Biochemist: The target is a Paenibacillus transferase hexapeptide repeat protein, possibly just one domain of it, and the binder is a nanobody.

Target: MSESGTFIGNNNTIGHGAILHNCMIGNDNVIGMNAVVLDGTTIENENVIAAGSVITGNSKITNRQLVAGSPGQVKKELSGNSLWWVQESSKQYLKLVERYDNQYKYTSALKS

Starting nanobody: EVQLVESGGGLVQAGGSLRLSCVASGIIISSRLMAWYRQPPGNERDWVATIRGDQTLYADSVKGRFTVSRDNAKNTLYLQMNSLEPEDTATYYCWDGNLDIWGQGTLVTVSS

Folding the sequences together gives this model.
């Protein structure tokens, strides 16, 4: 009965352990580590979902918002340098993952 | 066999409008995760718009100008494109996200 599926657009950073279930996510978002995004939720573009947040079902998150908590709530609108950071974050996260893979066998806390 | 067939592309002047159609066969498209993508000449395929049930998402570059919709009776997905700009020139593709299948594309050329 899945009349859905998860859609994820371009240039998103999806943190380790994040769970994205039957939701729709646009471009240039940062989804923090261990965040949960539940069924029916739409997240437009250039948002930050803080690590560990739980975005309850059928939420509608527009553009350029910082969302945090359980349940997730919009905390503020992103602008200026914080917006640039969102746009660049997927590139930096991919570089971190690549470095981690090159250093297999070592367990350490890595920071972006 | 499941097929998606796009049509409605053509040459249009800047500021004009076009409506693209994607006729599906072999599946019933109501409630399915579907999207439009476009590939500008010499570039990668970019996301344009997504629809699932009543929910829609748009890339920032087309938001406010393009509308995705479907007609369940005709088993057809639409993309209404208004206020077209030369940057919208591309081959437009219909995509079914549940099966990860693509149509053959329809060319849209926007002239100044």
């Amino acid at each position: 009965m899945s009349e859905s599926g998860t859609f994820i657009g371009n240039n998103n950073t999806i943190g380790h352990g994040a769970i994205l279930h039957n939701c729709m996510i646009g471009n240039d978002n940062v989804i923090g580590m261990n965040a949960v995004v539940l069924d029916g939720t739409t997240i437009e573009n250039e948002n930050v979902i803080a690590a560990g947040s739980v975005i309850t079902g059928n939420s509608k998150i527009t553009n350029r918002q910082l969302v945090a908590g359980s349940p997730g709530q919009v905390k503020k609108e992103l602008s200026g340098n914080s917006l640039w950071w969102v746009q660049e974050s997927s590139k930096q996260y991919l570089k971190l993952v690549e470095r981690y893979d090159n250093q297999y066998k070592y367990t350490s806390a890595l920071k972006s | 066999e499941v097929q998606l067939v796009e049509s409605g592309g053509g040459l249009v002047q800047a500021g004009g409008s076009l409506r693209l159609s994607c006729v599906a066969s072999g599946i019933i498209i109501s409630s399915r995760l579907m999207a439009w993508y476009r590939q500008p000449p010499g570039n990668e395929r970019d996301w344009v718009a997504t629809i699932r049930g009543d929910q829609t998402l748009y890339a920032d570059s087309v938001k406010g100008r393009f509308t995705v919709s479907r007609d369940n009776a005709k088993n057809t997905l639409y993309l209404q494109m208004n206020s077209l700009e030369p940057e919208d020139t591309a081959t437009y593709y219909c995509w079914d996200g549940n099966l990860d299948i693509w149509g053959q594309g329809t060319l849209v050329t926007v002239s100044s």

Where is the site?

Structural biologist: On target loops, including S2 to F7, N22 to N27 and T42 to E46. Numbering is sequential along each chain, not by an antibody scheme. All structures and binding effects here are computed, not measured.

Biochemist: Step one is T50R/L57A/Y58G in CDR2. T50 rests on target F7 and M24, L57 on M24, I25 and E44, and Y58's backbone hydrogen-bonds to N45. Would this tighten or loosen the grip?

Structural biologist: Loosen it greatly, by prediction. No reliable pose emerges. Charge against a greasy patch and lost packing are plausible causes, but the replacements can't be separated.

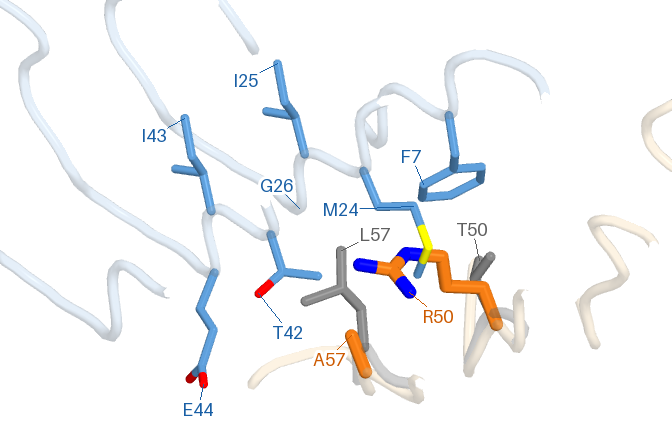
L57A and T50R overlaid on the starting pose near target F7, M24 and E44, with old side chains gray, new ones orange and target residues blue. In every panel, a dashed line is a polar contact in that particular model; the description keeps to bonds found in a majority of the models.

Biochemist: CDR3's N98 hydrogen-bonds to the backbone of target S4. N98Y: keep or toss?

Structural biologist: Toss; predicted binding worsens. Tyrosine finds no lasting contact, so the bond is probably lost uncompensated.

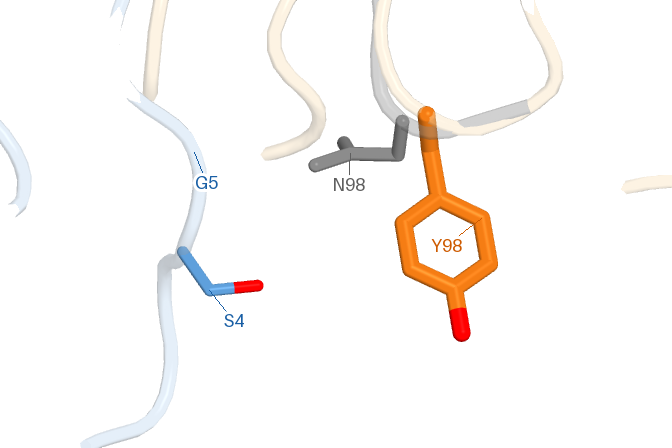
N98Y beside target S4 and G5.

Biochemist: D54 in CDR2 has no stable target contact. How does D54S affect the favourability of binding?

Structural biologist: It is essentially unaffected in the model. Serine makes no lasting contact either, and D54 stays.

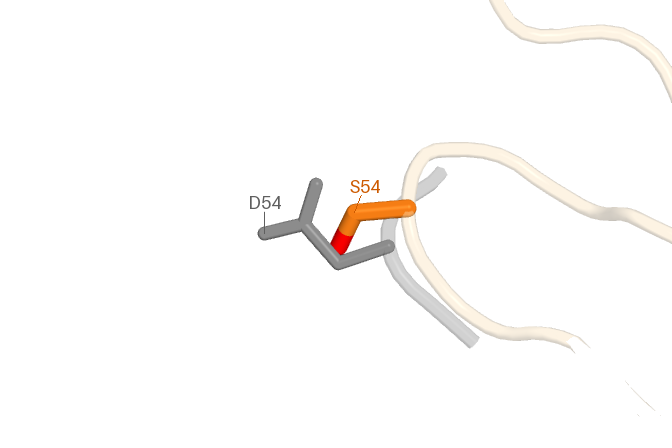
D54S, with no target residue near enough to draw.

Biochemist: CDR2's Q55 lies against target M24 and T42 and hydrogen-bonds to G40's backbone. Tighter or looser with Q55Y?

Structural biologist: Far looser, as modelled, with no trustworthy pose. The ring may be too bulky and unable to reproduce the amide's bond.

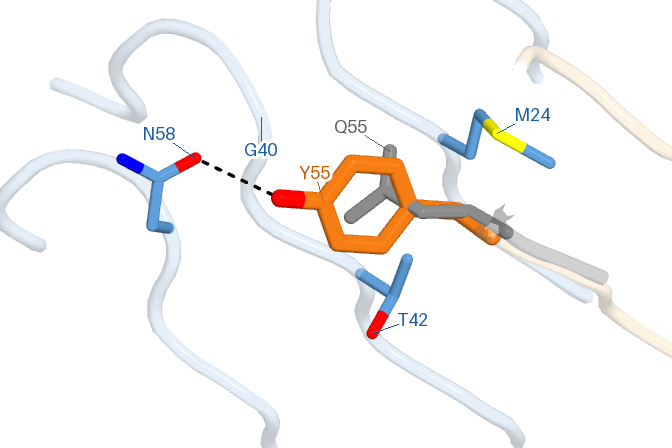
Q55Y near target M24, G40, T42 and N58.

Biochemist: T50 sits on target F7 and M24. Keep or toss T50V alone?

Structural biologist: Keep; predicted binding improves, making this the baseline. Valine touches the same pair, and swapping a hydroxyl for a methyl likely suits those nonpolar partners. Framework D46 and W47 gain hydrogen bonds to target N10 and N27, while Y58 and D60 lose theirs to target N45 and N63.

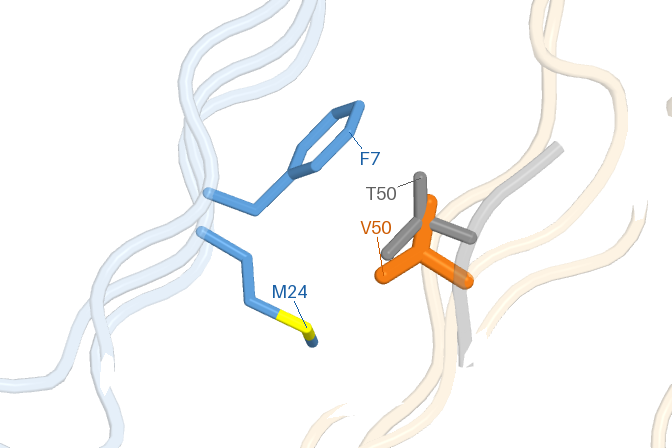
T50V against target F7 and M24.

Biochemist: L33 in CDR1 covers target G5, F7 and M24. What does L33Q do to favourability?

Structural biologist: It goes down in the prediction. Glutamine only grazes that patch, probably being too polar, and N98 loses its bond to target S4.

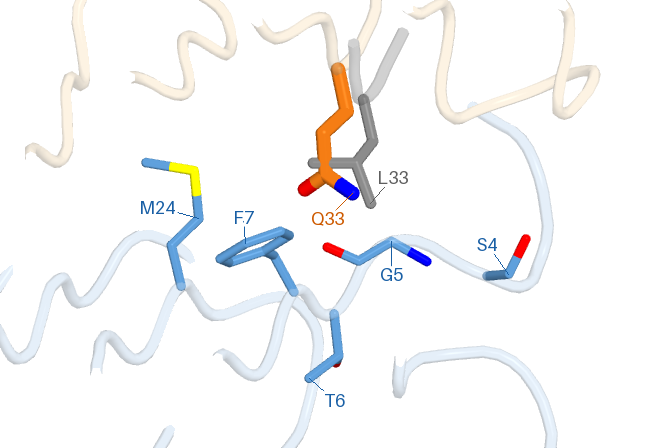
L33Q near target G5, F7 and M24.

Biochemist: L57 now contacts target F7, M24, I25 and E44. Would L57I tighten or loosen the hold?

Structural biologist: Tighten it, the model says, so we carry it forward. Isoleucine retains those contacts and adds target T42, suggesting a better fit. Y58's backbone bonds to target E44 and N45, and D60 trades a hydrogen bond to target N45 for a salt bridge with R64.

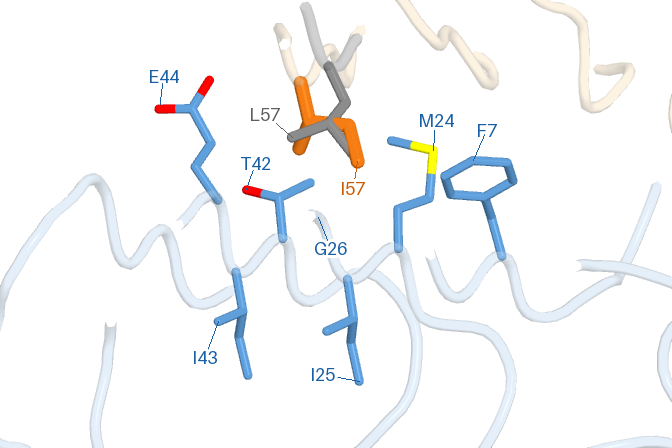
L57I among target F7, M24, I25, T42 and E44.

Biochemist: With I57 spanning those five target residues, is I57F one to keep or toss?

Structural biologist: Either; expected binding hardly changes, so isoleucine stays. The ring also reaches target G26 and I43, but L33 loses target M24 and Q55 loses T42, perhaps cancelling the gain.

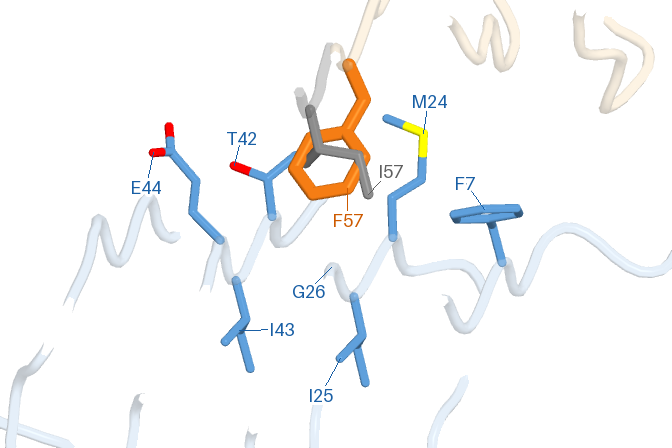
I57F among target F7, M24, G26, T42 and I43.

Biochemist: CDR1's R32 forms a salt bridge with target E3. How does favourability respond to R32P?

Structural biologist: Computed favourability drops sharply. Proline only brushes target E3 and S4, while S31 and Q55 lose bonds to the backbone of target M1 and G40. Both the missing charge and a distorted loop could contribute.

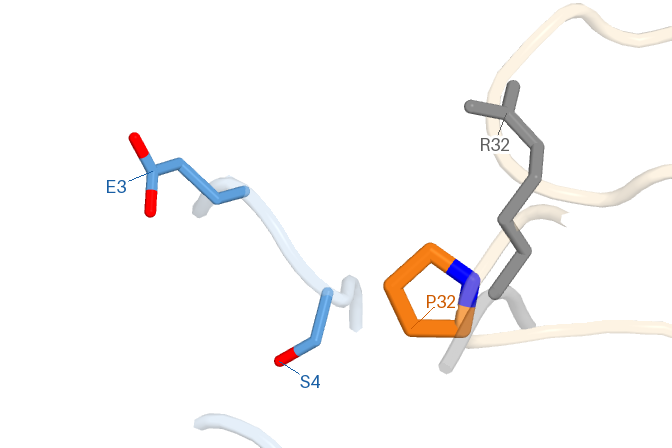
R32P beside target E3 and S4.

Biochemist: Next is S31R/G97Y/D100E. S31 touches target E3 and bonds to M1's backbone; G97 and D100 in CDR3 have no steady contacts. Tighter or looser?

Structural biologist: Tighter by prediction, and all three join the baseline. Y97 lies on target G5 and T6 and bonds to T6's backbone, R31 skims S2 and E3, and E100 stays uninvolved. R52 gains a bond to target E3's backbone, while N98 loses its bond to S4. Y97 looks the likeliest contributor, though nothing isolates it.

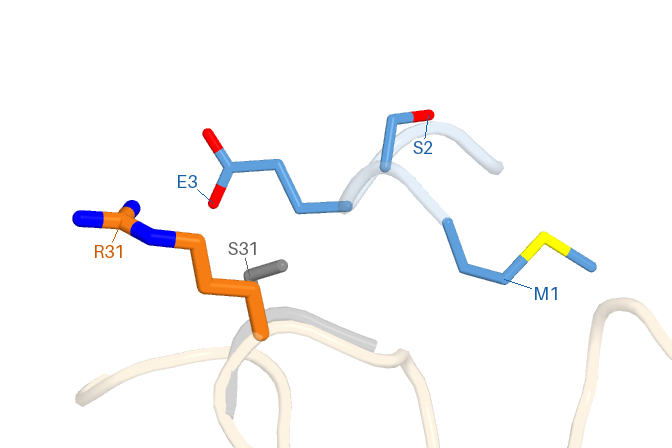
S31R near target M1, S2 and E3.

Biochemist: On this baseline, L33 still covers target G5, F7 and M24. Keep or toss L33Q here?

Structural biologist: Toss; modelled binding worsens again. Glutamine hardly engages them, and W95 loses target F7, reinforcing the case for a hydrophobic residue.

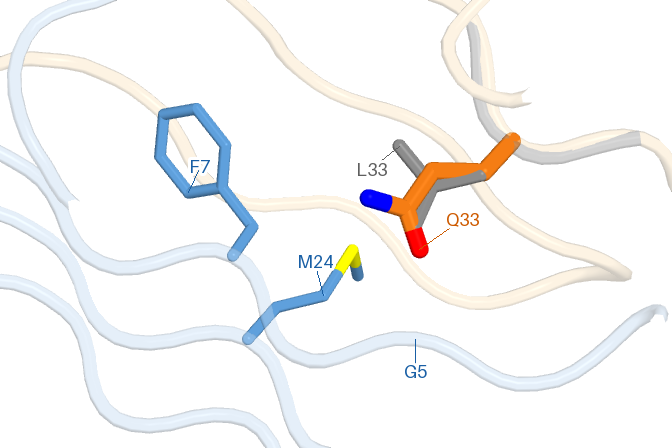
L33Q near target G5, F7 and M24, with the earlier binder overlaid on the new pose.

Biochemist: N98 now only grazes target S4. How does N98H affect favourability?

Structural biologist: Very little, by prediction, so N98 remains. Histidine leans on target E3, and with the S4 bond already gone, there may be little to lose.

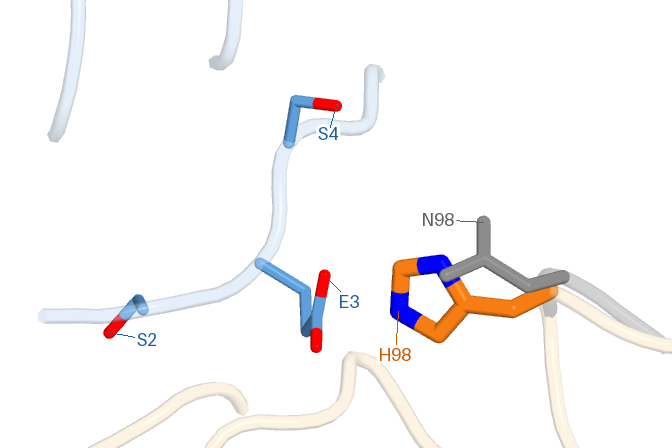
N98H beside target S2, E3 and S4.

Biochemist: I57 touches target F7, M24, I25, T42 and E44. Would reverting with I57L tighten or loosen the grip?

Structural biologist: It is predicted to loosen it. Leucine misses target T42, and the Y58 bond to target E44 and D60 bridge to R64 disappear. Isoleucine and phenylalanine both reach T42, so shape probably matters beyond greasiness.

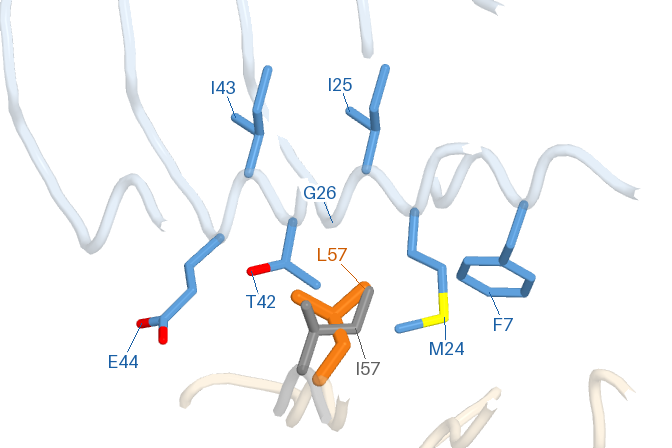
I57L among target F7, M24, I25, T42 and E44.

Biochemist: L33 covers target G5, F7 and M24, CDR2's R52 bonds to the backbone of E3, G5 and N22, and Y58's backbone bonds to E44 and N45. Keep or toss L33F/R52G/Y58I?

Structural biologist: Toss; predicted binding is much worse. F33 shifts off target F7 toward E3 and S4, G52 scarcely meets M24, and I58 just grazes N45. The lost hydrogen bonds probably matter, but no single replacement can be blamed.

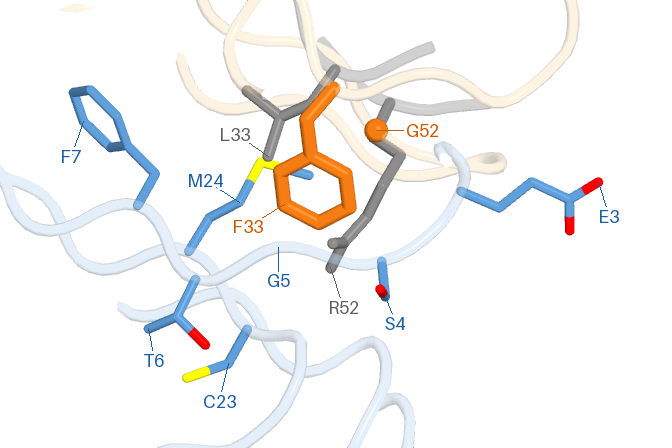
L33F and R52G near target E3, G5, F7 and M24.

Biochemist: What about favourability with L33S/T56V/N98L? L33 holds that same patch, CDR2's T56 brushes target M24, T42 and E44, and N98 grazes S4.

Structural biologist: It falls steeply in the model. S33 merely brushes target E3, V56 stays marginal, and L98 rests on E3. W95 and Y97 lose target F7 and T6. Given L33Q, I suspect the serine, though it isn't isolated.

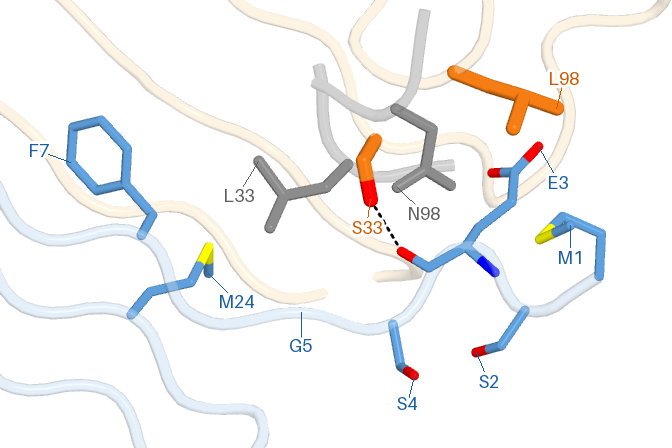
L33S and N98L near target E3, S4, F7 and M24.

Biochemist: R52 bonds to the backbone of target E3, G5 and N22. Tighter or looser with R52A alone?

Structural biologist: Much looser, by prediction, with no dependable pose. Arginine's guanidinium can donate to several carbonyls at once and likely pins two target loops; alanine cannot.

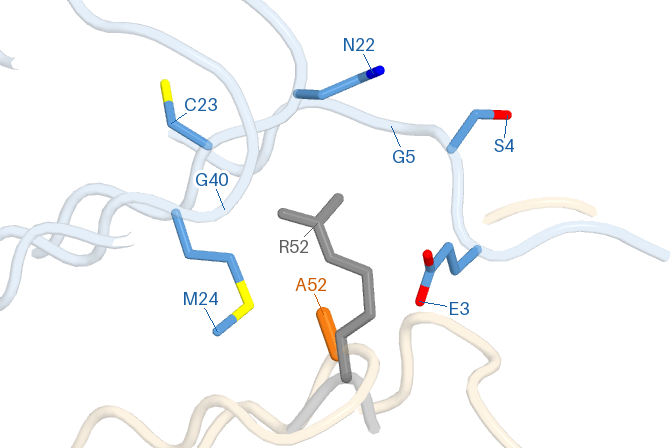
R52A overlaid on the baseline pose near target E3, G5 and N22.

Biochemist: T56 lightly touches target M24, T42 and E44. Keep or toss T56W?

Structural biologist: Either; computed binding is about level, and threonine stays. Tryptophan only skims target M24, T42 and K60, suggesting an exposed rim position.

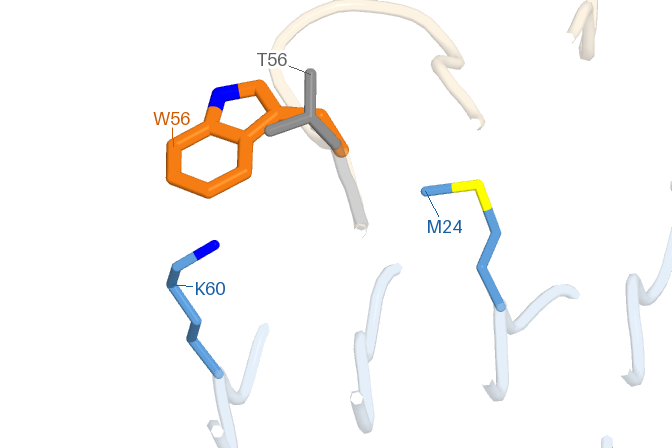
T56W near target M24 and K60.

Biochemist: Which design comes out best overall?

Structural biologist: The one carrying S31R/T50V/L57I/G97Y/D100E. Its predicted binding is far better than the start's, with a confidently modelled interface.

Final nanobody: EVQLVESGGGLVQAGGSLRLSCVASGIIISRRLMAWYRQPPGNERDWVAVIRGDQTIYADSVKGRFTVSRDNAKNTLYLQMNSLEPEDTATYYCWDYNLEIWGQGTLVTVSS

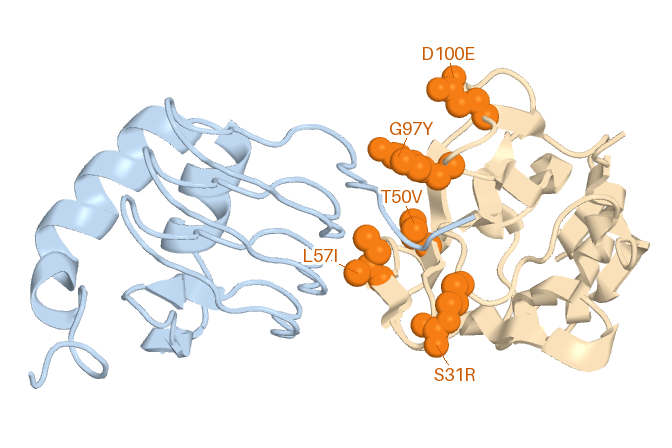
The final complex, target pale blue and binder pale orange, with side chains that differ from the start as orange spheres.

Biochemist: So what does this target want from a binder?

Structural biologist: The predictions favor a hydrophobic cover over target F7 and M24: leucine at binder position 33, valine at 50, and isoleucine or phenylalanine at 57, with W47 and W95 also on F7. Around it they favor hydrogen bonds to the target's backbone from R52, Q55, Y58's main chain and probably Y97. Binder R32, D60 and K63 suit the opposite charges of target E3, R64 and E44.

Positions 54 and 56 appear tolerant. The predictions argue against polar residues at 33, a short side chain at 52, proline at 32, and tyrosine at 55 or, where it costs a hydrogen bond, at 98.